The binder covers a surface of the bacterial CdiA-CT RNase A domain-containing protein that spans a helix, several strands and the adjoining loops. Arginines are plentiful here, interspersed with acidic and hydrophobic side chains. The binder is a nanobody, and residues are numbered sequentially along each chain. Every structure and binding effect described is a computed prediction, not a measurement.

Target sequence: MLTRSATYPDRETAQWATQAVVSQNEQLVHRWLTRADRERLTIEAHWPSRAEPVGQVLPQATMLAGHPPVDVRAARVVLKRAPDSALGFTVHATFPILP

Starting nanobody: QVQLQESGGGLVAAGGSLRLSCAASGNVDDLSSMGWYRQAPGKERELVASIYLTGFIVYADSVKGRFTISRDNAKNTVYLAMASLKPEDTAVYYCAARDAYDDDDDYDGDYAPSYWGQGTQVTVSS

Predicted starting complex, target first:
Amino acid sequence: MLTRSATYPDRETAQWATQAVVSQNEQLVHRWLTRADRERLTIEAHWPSRAEPVGQVLPQATMLAGHPPVDVRAARVVLKRAPDSALGFTVHATFPILP
Amino acid sequence: QVQLQESGGGLVAAGGSLRLSCAASGNVDDLSSMGWYRQAPGKERELVASIYLTGFIVYADSVKGRFTISRDNAKNTVYLAMASLKPEDTAVYYCAARDAYDDDDDYDGDYAPSYWGQGTQVTVSS
Repeated sequence: MLTRSATYPDRETAQWATQAVVSQNEQLVHRWLTRADRERLTIEAHWPSRAEPVGQVLPQATMLAGHPPVDVRAARVVLKRAPDSALGFTVHATFPILP
Repeated sequence: QVQLQESGGGLVAAGGSLRLSCAASGNVDDLSSMGWYRQAPGKERELVASIYLTGFIVYADSVKGRFTISRDNAKNTVYLAMASLKPEDTAVYYCAARDAYDDDDDYDGDYAPSYWGQGTQVTVSS
């Protein structure tokens, strides 16, 4: 079956990338928070000039047997509404992505 | 809802150029990206180029250096300038857009666009 793996190298990088994705999409987040519909918001950001990768992605095994993980400089964040929280949302998922 | 209207396809000789246009209408402020996919006969639809709301641009390796995606925010229109066209570029080209609020449960896999245009044929003769 399809297997895809995406990992941040450490907690500090995961926090940085997650906060960066949210801040770079602040207009979408603000509009989403003022709506009554749509339980989730999926947003991305890309840092092609960043000195260090933000994580690694292992491409689908069915295409490339034995190939190593790929360093990436982009991340995706999924937010869920959390009206009882201070921000109005929680981070449901965060992971590095291939662009 | 967002509607996408493509134009600019046609027949062109190898080495030639075409420019595709895609005008978006409706709830266009909900879009996080717009782009172009293509599908050749007997093949799966593949990404050609995308432009994100953040300004980031992605190209398929097969078109880098030959195709240029751009966006006119005032017109909510995305363009694909195609140069140095090859017979293998022959395909139906589809405008596509991602709704930032799409609730697709397969969020950690490959993105599926939320909206598609009707497609425009590009044919590159040898």

Each variant is compared with the reference, the best design so far. Target residues are always labelled as such; all others belong to the binder.

## Variant 1

D30Q + A100N ranks worse than the starting design. In the reference, D30 in CDR1 forms a salt bridge with target R35, while A100 in CDR3 rests against target L28 and hydrogen-bonds, backbone to backbone, with target T42. The variant cannot be placed reliably. Asparagine may be too large or polar for position 100, but neither mutation is tested alone.

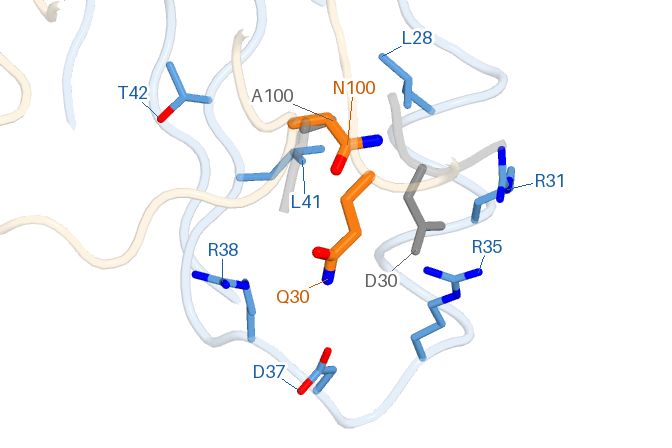
A100N and D30Q near target L28, R35 and T42, with old side chains gray, new ones orange and target residues blue. In every panel, a dashed line is a polar contact in that particular model; the text counts only contacts that most of the models share.

## Variant 2

The calculation disfavors D99Y + Y101D + G109E. These CDR3 mutations remove the salt bridge from D99 to target R38 and the ring of Y101, which lies among target W32, R35, R38 and L41. They also add a side chain where the G109 backbone hydrogen-bonds to target R76. No dependable pose emerges, plausibly because aspartate cannot fill the ring's place.

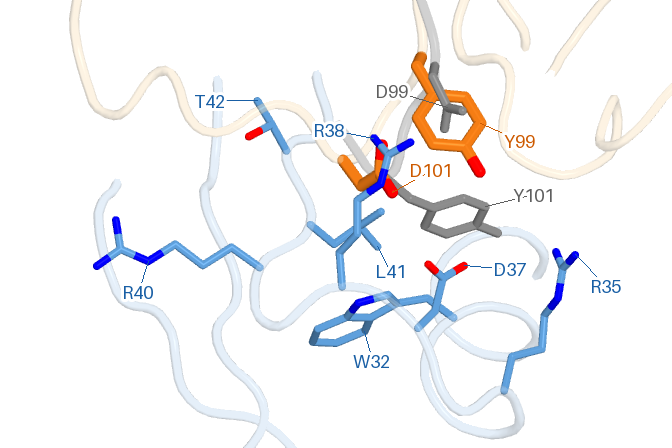
Y101D and D99Y beside target W32, R35, R38 and L41.

## Variant 3

D110Q + Y111W ranks level with the reference. Glutamine gives up the salt bridge to target R4 and only grazes target L98. Tryptophan keeps the tyrosine's contacts with target T42 and R76, but not with target E44. This end of CDR3 seems to tolerate some change.

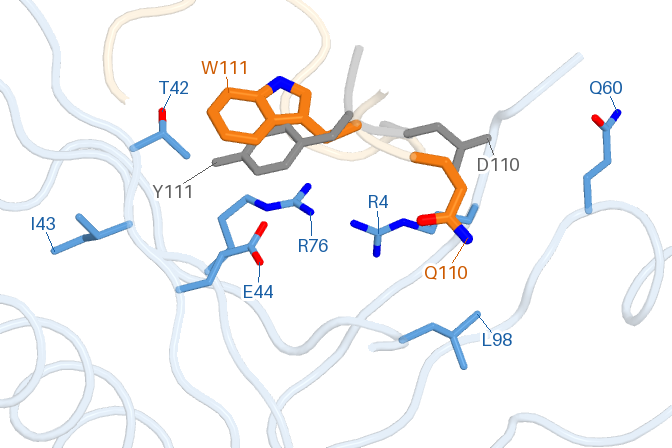
Y111W and D110Q with target R4, T42, E44, R76 and L98.

## Variant 4

With D30W + D104T, the ranking is essentially unchanged. Position 30 trades its salt bridge for broad contact with target L28, R31, W32 and R35, while position 104 has no consistent partner before or after. Elsewhere, R98 pairs with target E44 and G109 loses its hydrogen bond. Gains and losses may cancel.

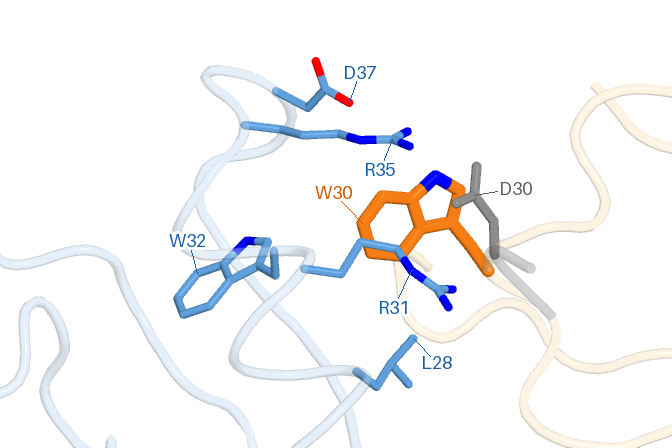
D30W beside target L28, R31, W32 and R35.

## Variant 5

D30R + D108G ranks far better and becomes the reference. R30 forms a salt bridge with target D37, despite the like charge of nearby target R38, and D29 takes over the pairing with target R35. In CDR3, D108 only skims target R4 and F95, whereas G108 hydrogen-bonds to target R4 through its backbone. Glycine's flexibility may help the loop settle, though the mutations share the credit.

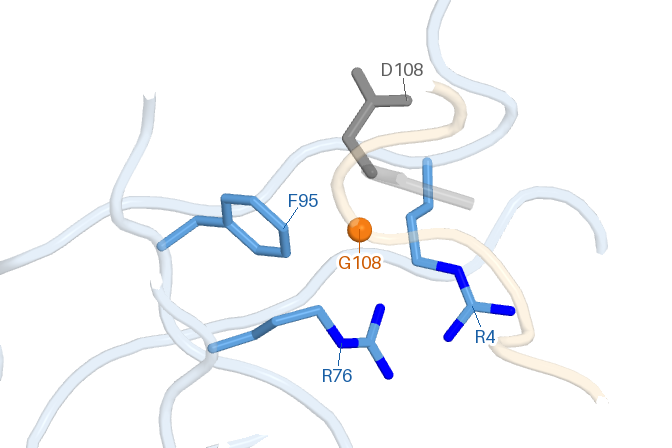
D108G with target R4, R76 and F95.

## Variant 6

S32Y + Y52D + Y101D is strongly disfavored. S32 in CDR1 only brushes target L28, but Y52 in CDR2 lies against target H46, and Y101 is surrounded by the target's W32 and L41 patch. Both rings give way to short, charged side chains, and the predicted complex becomes unreliable. Y101D has now appeared in two disfavored variants.

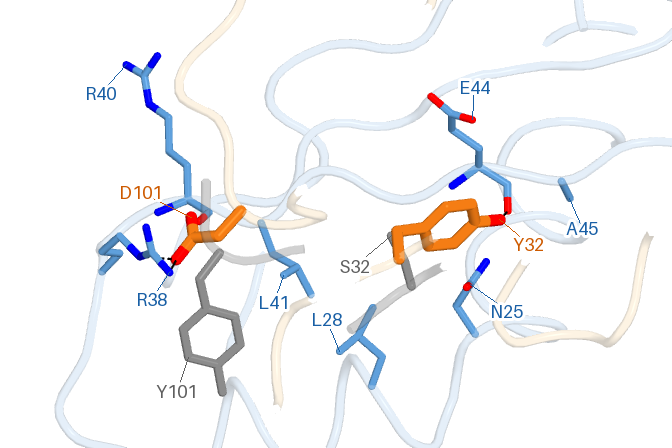
Y101D and S32Y with target L28, R38, L41 and E44.

## Variant 7

Y52V + Y107D ranks far worse. In the reference, Y107 in CDR3 covers target V78, A93 and F95 and hydrogen-bonds to target R40 and H92. Aspartate would put a charge on this largely nonpolar patch, and valine at 52 may not reach target H46. Either could explain why no trustworthy pose is found.

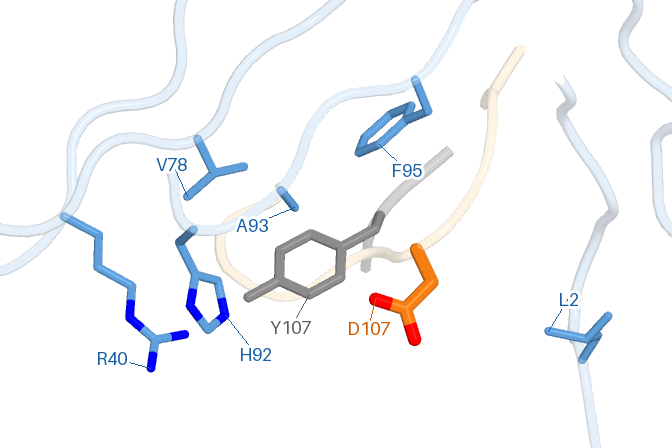
Y107D among target R40, V78, H92, A93 and F95.

## Variant 8

L53W + Y111T is disfavored. In CDR2, tryptophan keeps the leucine's contact with target L28 and adds target Q27. Threonine at 111 hydrogen-bonds to target R76 but loses the ring's packing against that residue and target T42. Y101 also loses its hydrogen bond to target R35. The new contacts apparently do not make up for these losses.

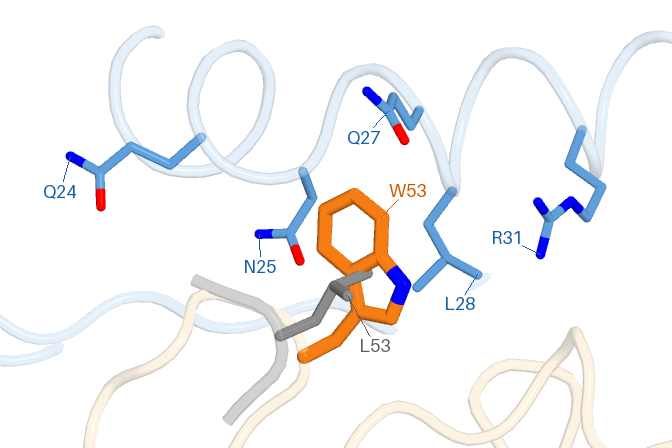
L53W next to target Q27, L28 and R31.

## Variant 9

The calculation strongly disfavors R30D + Y107I. Restoring aspartate removes the salt bridge to target D37, and isoleucine replaces the ring over target V78, A93 and F95. The binder's position becomes uncertain. Since earlier designs hold a pose with D30, a hydrophobic side chain alone may not suffice at 107.

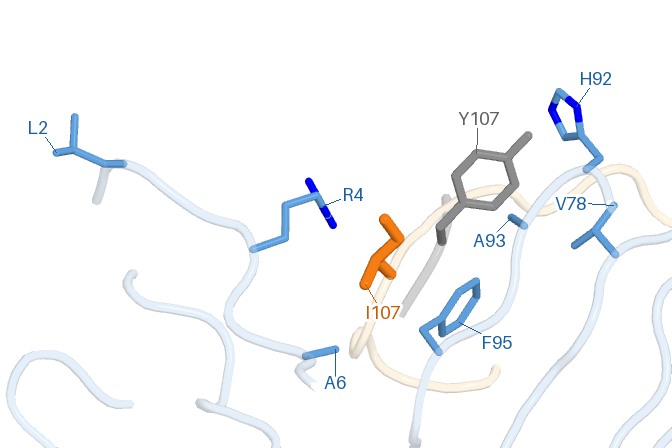
Y107I facing target V78, H92, A93 and F95.

## Variant 10

F56Y + Y101F ranks far better and is carried forward. In CDR2, Y56 meets target H46 and P48 just as phenylalanine does. F101 loses the hydrogen bonds to target R35 and R38, but retains the surrounding packing and adds target R31. Nearby, A100 contacts target L28, and D102 gains a backbone hydrogen bond with target R40. A ring without the hydroxyl may seat the loop better, though F56Y could also contribute.

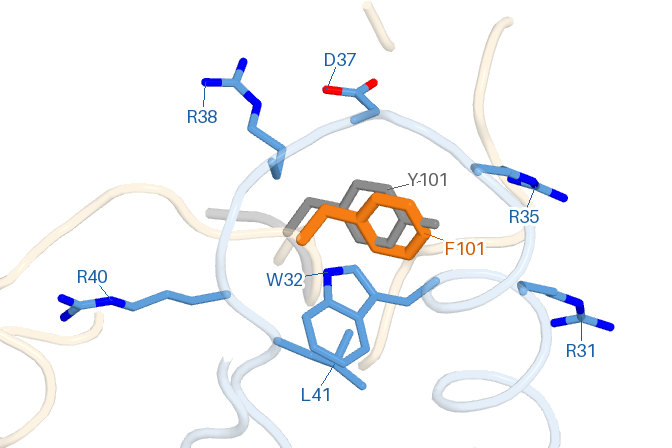
Y101F among target R31, W32, R35, R38 and L41.

## Variant 11

L31V + Y52T + Y107K ranks far worse. L31 in CDR1 has only slight contact with target L28, so the likelier causes are the rings removed from target H46 and from target H92, A93 and F95. Lysine also brings positive charge toward an arginine-rich surface. No reliable pose is available to separate these effects.

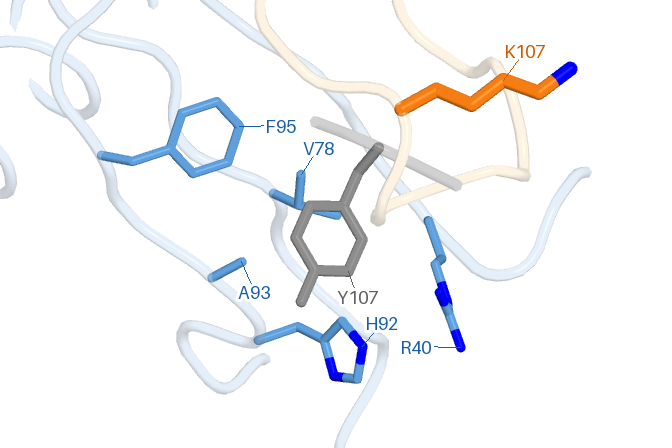
Y107K near target H92, A93 and F95, with the variant laid onto the earlier design's pose.

## Variant 12

The ranking worsens with D104Y + G108W. Both positions lose backbone hydrogen bonds, 104 to target R40 and 108 to target R4. W108 finds target A6 and F95, but Y104 only skims target R40 and T42. D102 also lets go of target R40, and F101 of target R35, suggesting that the added bulk shifts CDR3.

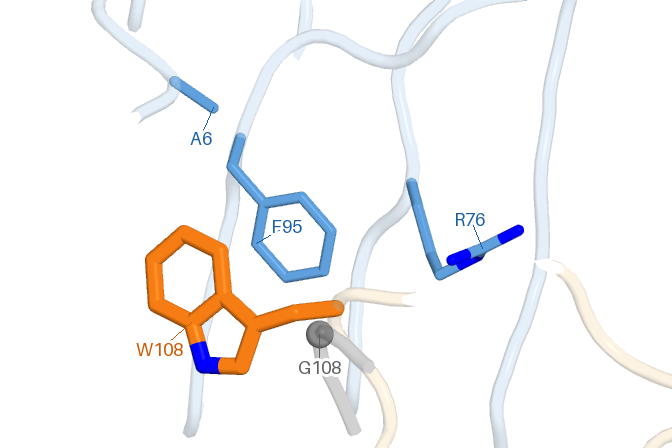
G108W with target A6, R76 and F95.

## Variant 13

D102N + D103E + Y107W is neither favored nor disfavored. N102 preserves the hydrogen bonds to target R40 and T42. E103 loses the salt bridge to target R38 but still hydrogen-bonds to the backbone of target E39. W107 leaves target H92 yet covers target A93 and F95, which supports a preference for an aromatic ring here.

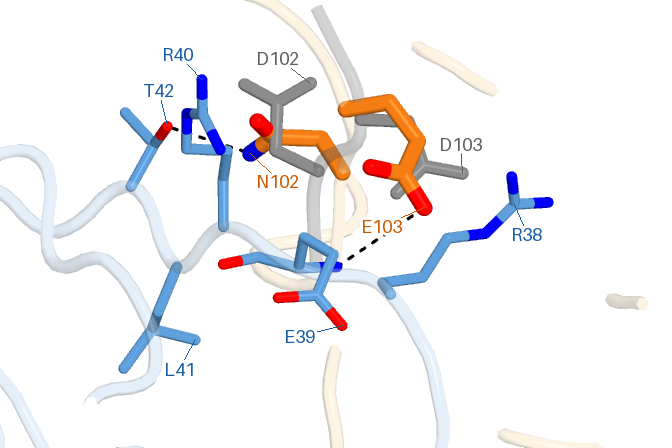
D102N and D103E along target R38, E39, R40 and T42.

## Variant 14

L31R + Y52G is heavily disfavored. Arginine replaces a leucine that hardly reaches target L28, and glycine removes the whole side chain facing target H46. The model cannot settle on a complex. Every variant so far without a ring at 52 ranks far worse, although each carries other mutations.

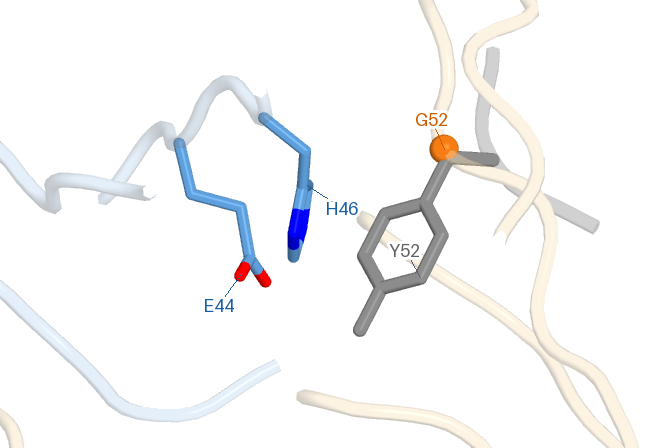
Y52G opposite target E44 and H46.

## Variant 15

The calculation favors L53V + D104S + G109E, which becomes the reference. V53 makes lighter contact with target L28, and S104 loses the backbone hydrogen bond to target R40, which D103 now engages. Where glycine only grazes target R4 and R76, E109 lies against target R4 and L98 and hydrogen-bonds to the backbone of the latter. This new anchor may explain the gain. G109E also appears in variant 2, so a disfavored combination need not rule out each of its mutations.

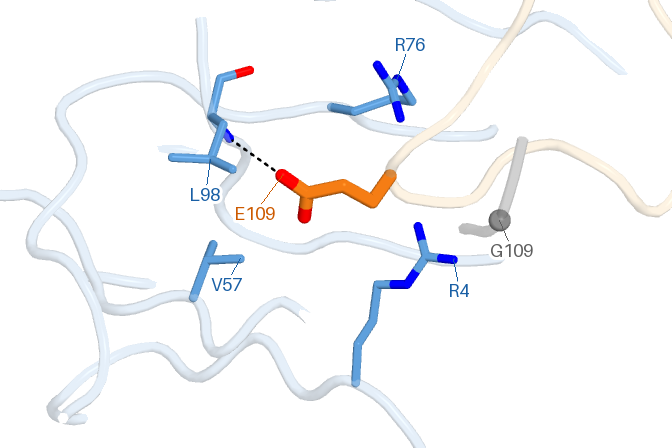
G109E with target R4, R76 and L98, with the old binder laid onto the new pose.

## Variant 16

R30K + Y52F ranks about the same, so the reference stays. Lysine keeps the salt bridge to target D37 without the close approach to target R38. Phenylalanine loses the hydrogen bond to target E44 but lies against it and target H46. The ring at 52 therefore seems to matter more than its hydroxyl.

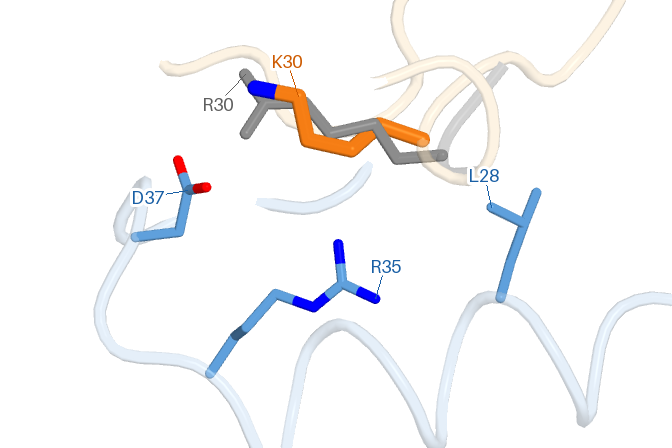
R30K near target L28, R35 and D37.

## What the target wants

The best design is variant 15, which carries D30R + L53V + F56Y + Y101F + D104S + D108G + G109E. It ranks far better than the start, and its interface is predicted with confidence.

Final nanobody: QVQLQESGGGLVAAGGSLRLSCAASGNVDRLSSMGWYRQAPGKERELVASIYVTGYIVYADSVKGRFTISRDNAKNTVYLAMASLKPEDTAVYYCAARDAFDDSDDYGEDYAPSYWGQGTQVTVSS

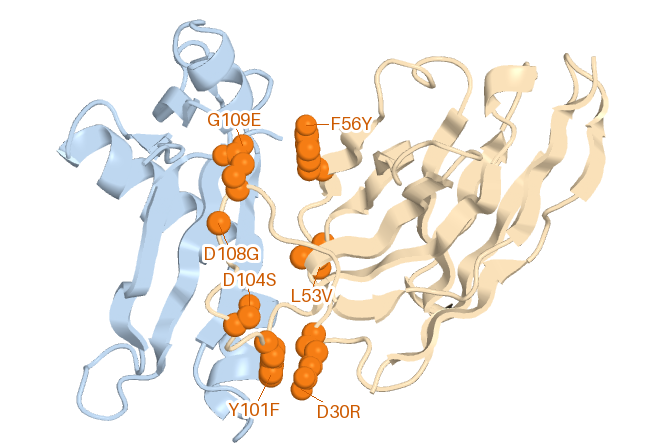
The final complex, with the target pale blue, the binder pale orange and side chains that differ from the start as orange spheres.

The predictions favor aromatic anchors: phenylalanine at 101 against target W32 and L41, tyrosine or tryptophan at 107 over target A93 and F95, and tyrosine or phenylalanine at 52 against target H46. Rings at 56 and 111 extend the interface, and the backbone at 100 and 102 pairs with the target strand at T42 and R40.

Around these anchors, the favored designs match charges locally. Arginine or lysine at 30 meets target D37, and R98 meets target E44, while D29, D105 and D110 pair with target R35, R40 and R4. Glycine at 108 beside glutamate at 109 appears to suit the corner formed by target R4, R76 and L98.

The calculation chiefly argues against nonaromatic side chains at 52, 101 and 107 and, less firmly, against enlarging 100 or adding bulk at 104 and 108 together. Because mutations always come in combination, these preferences for individual positions remain inferences.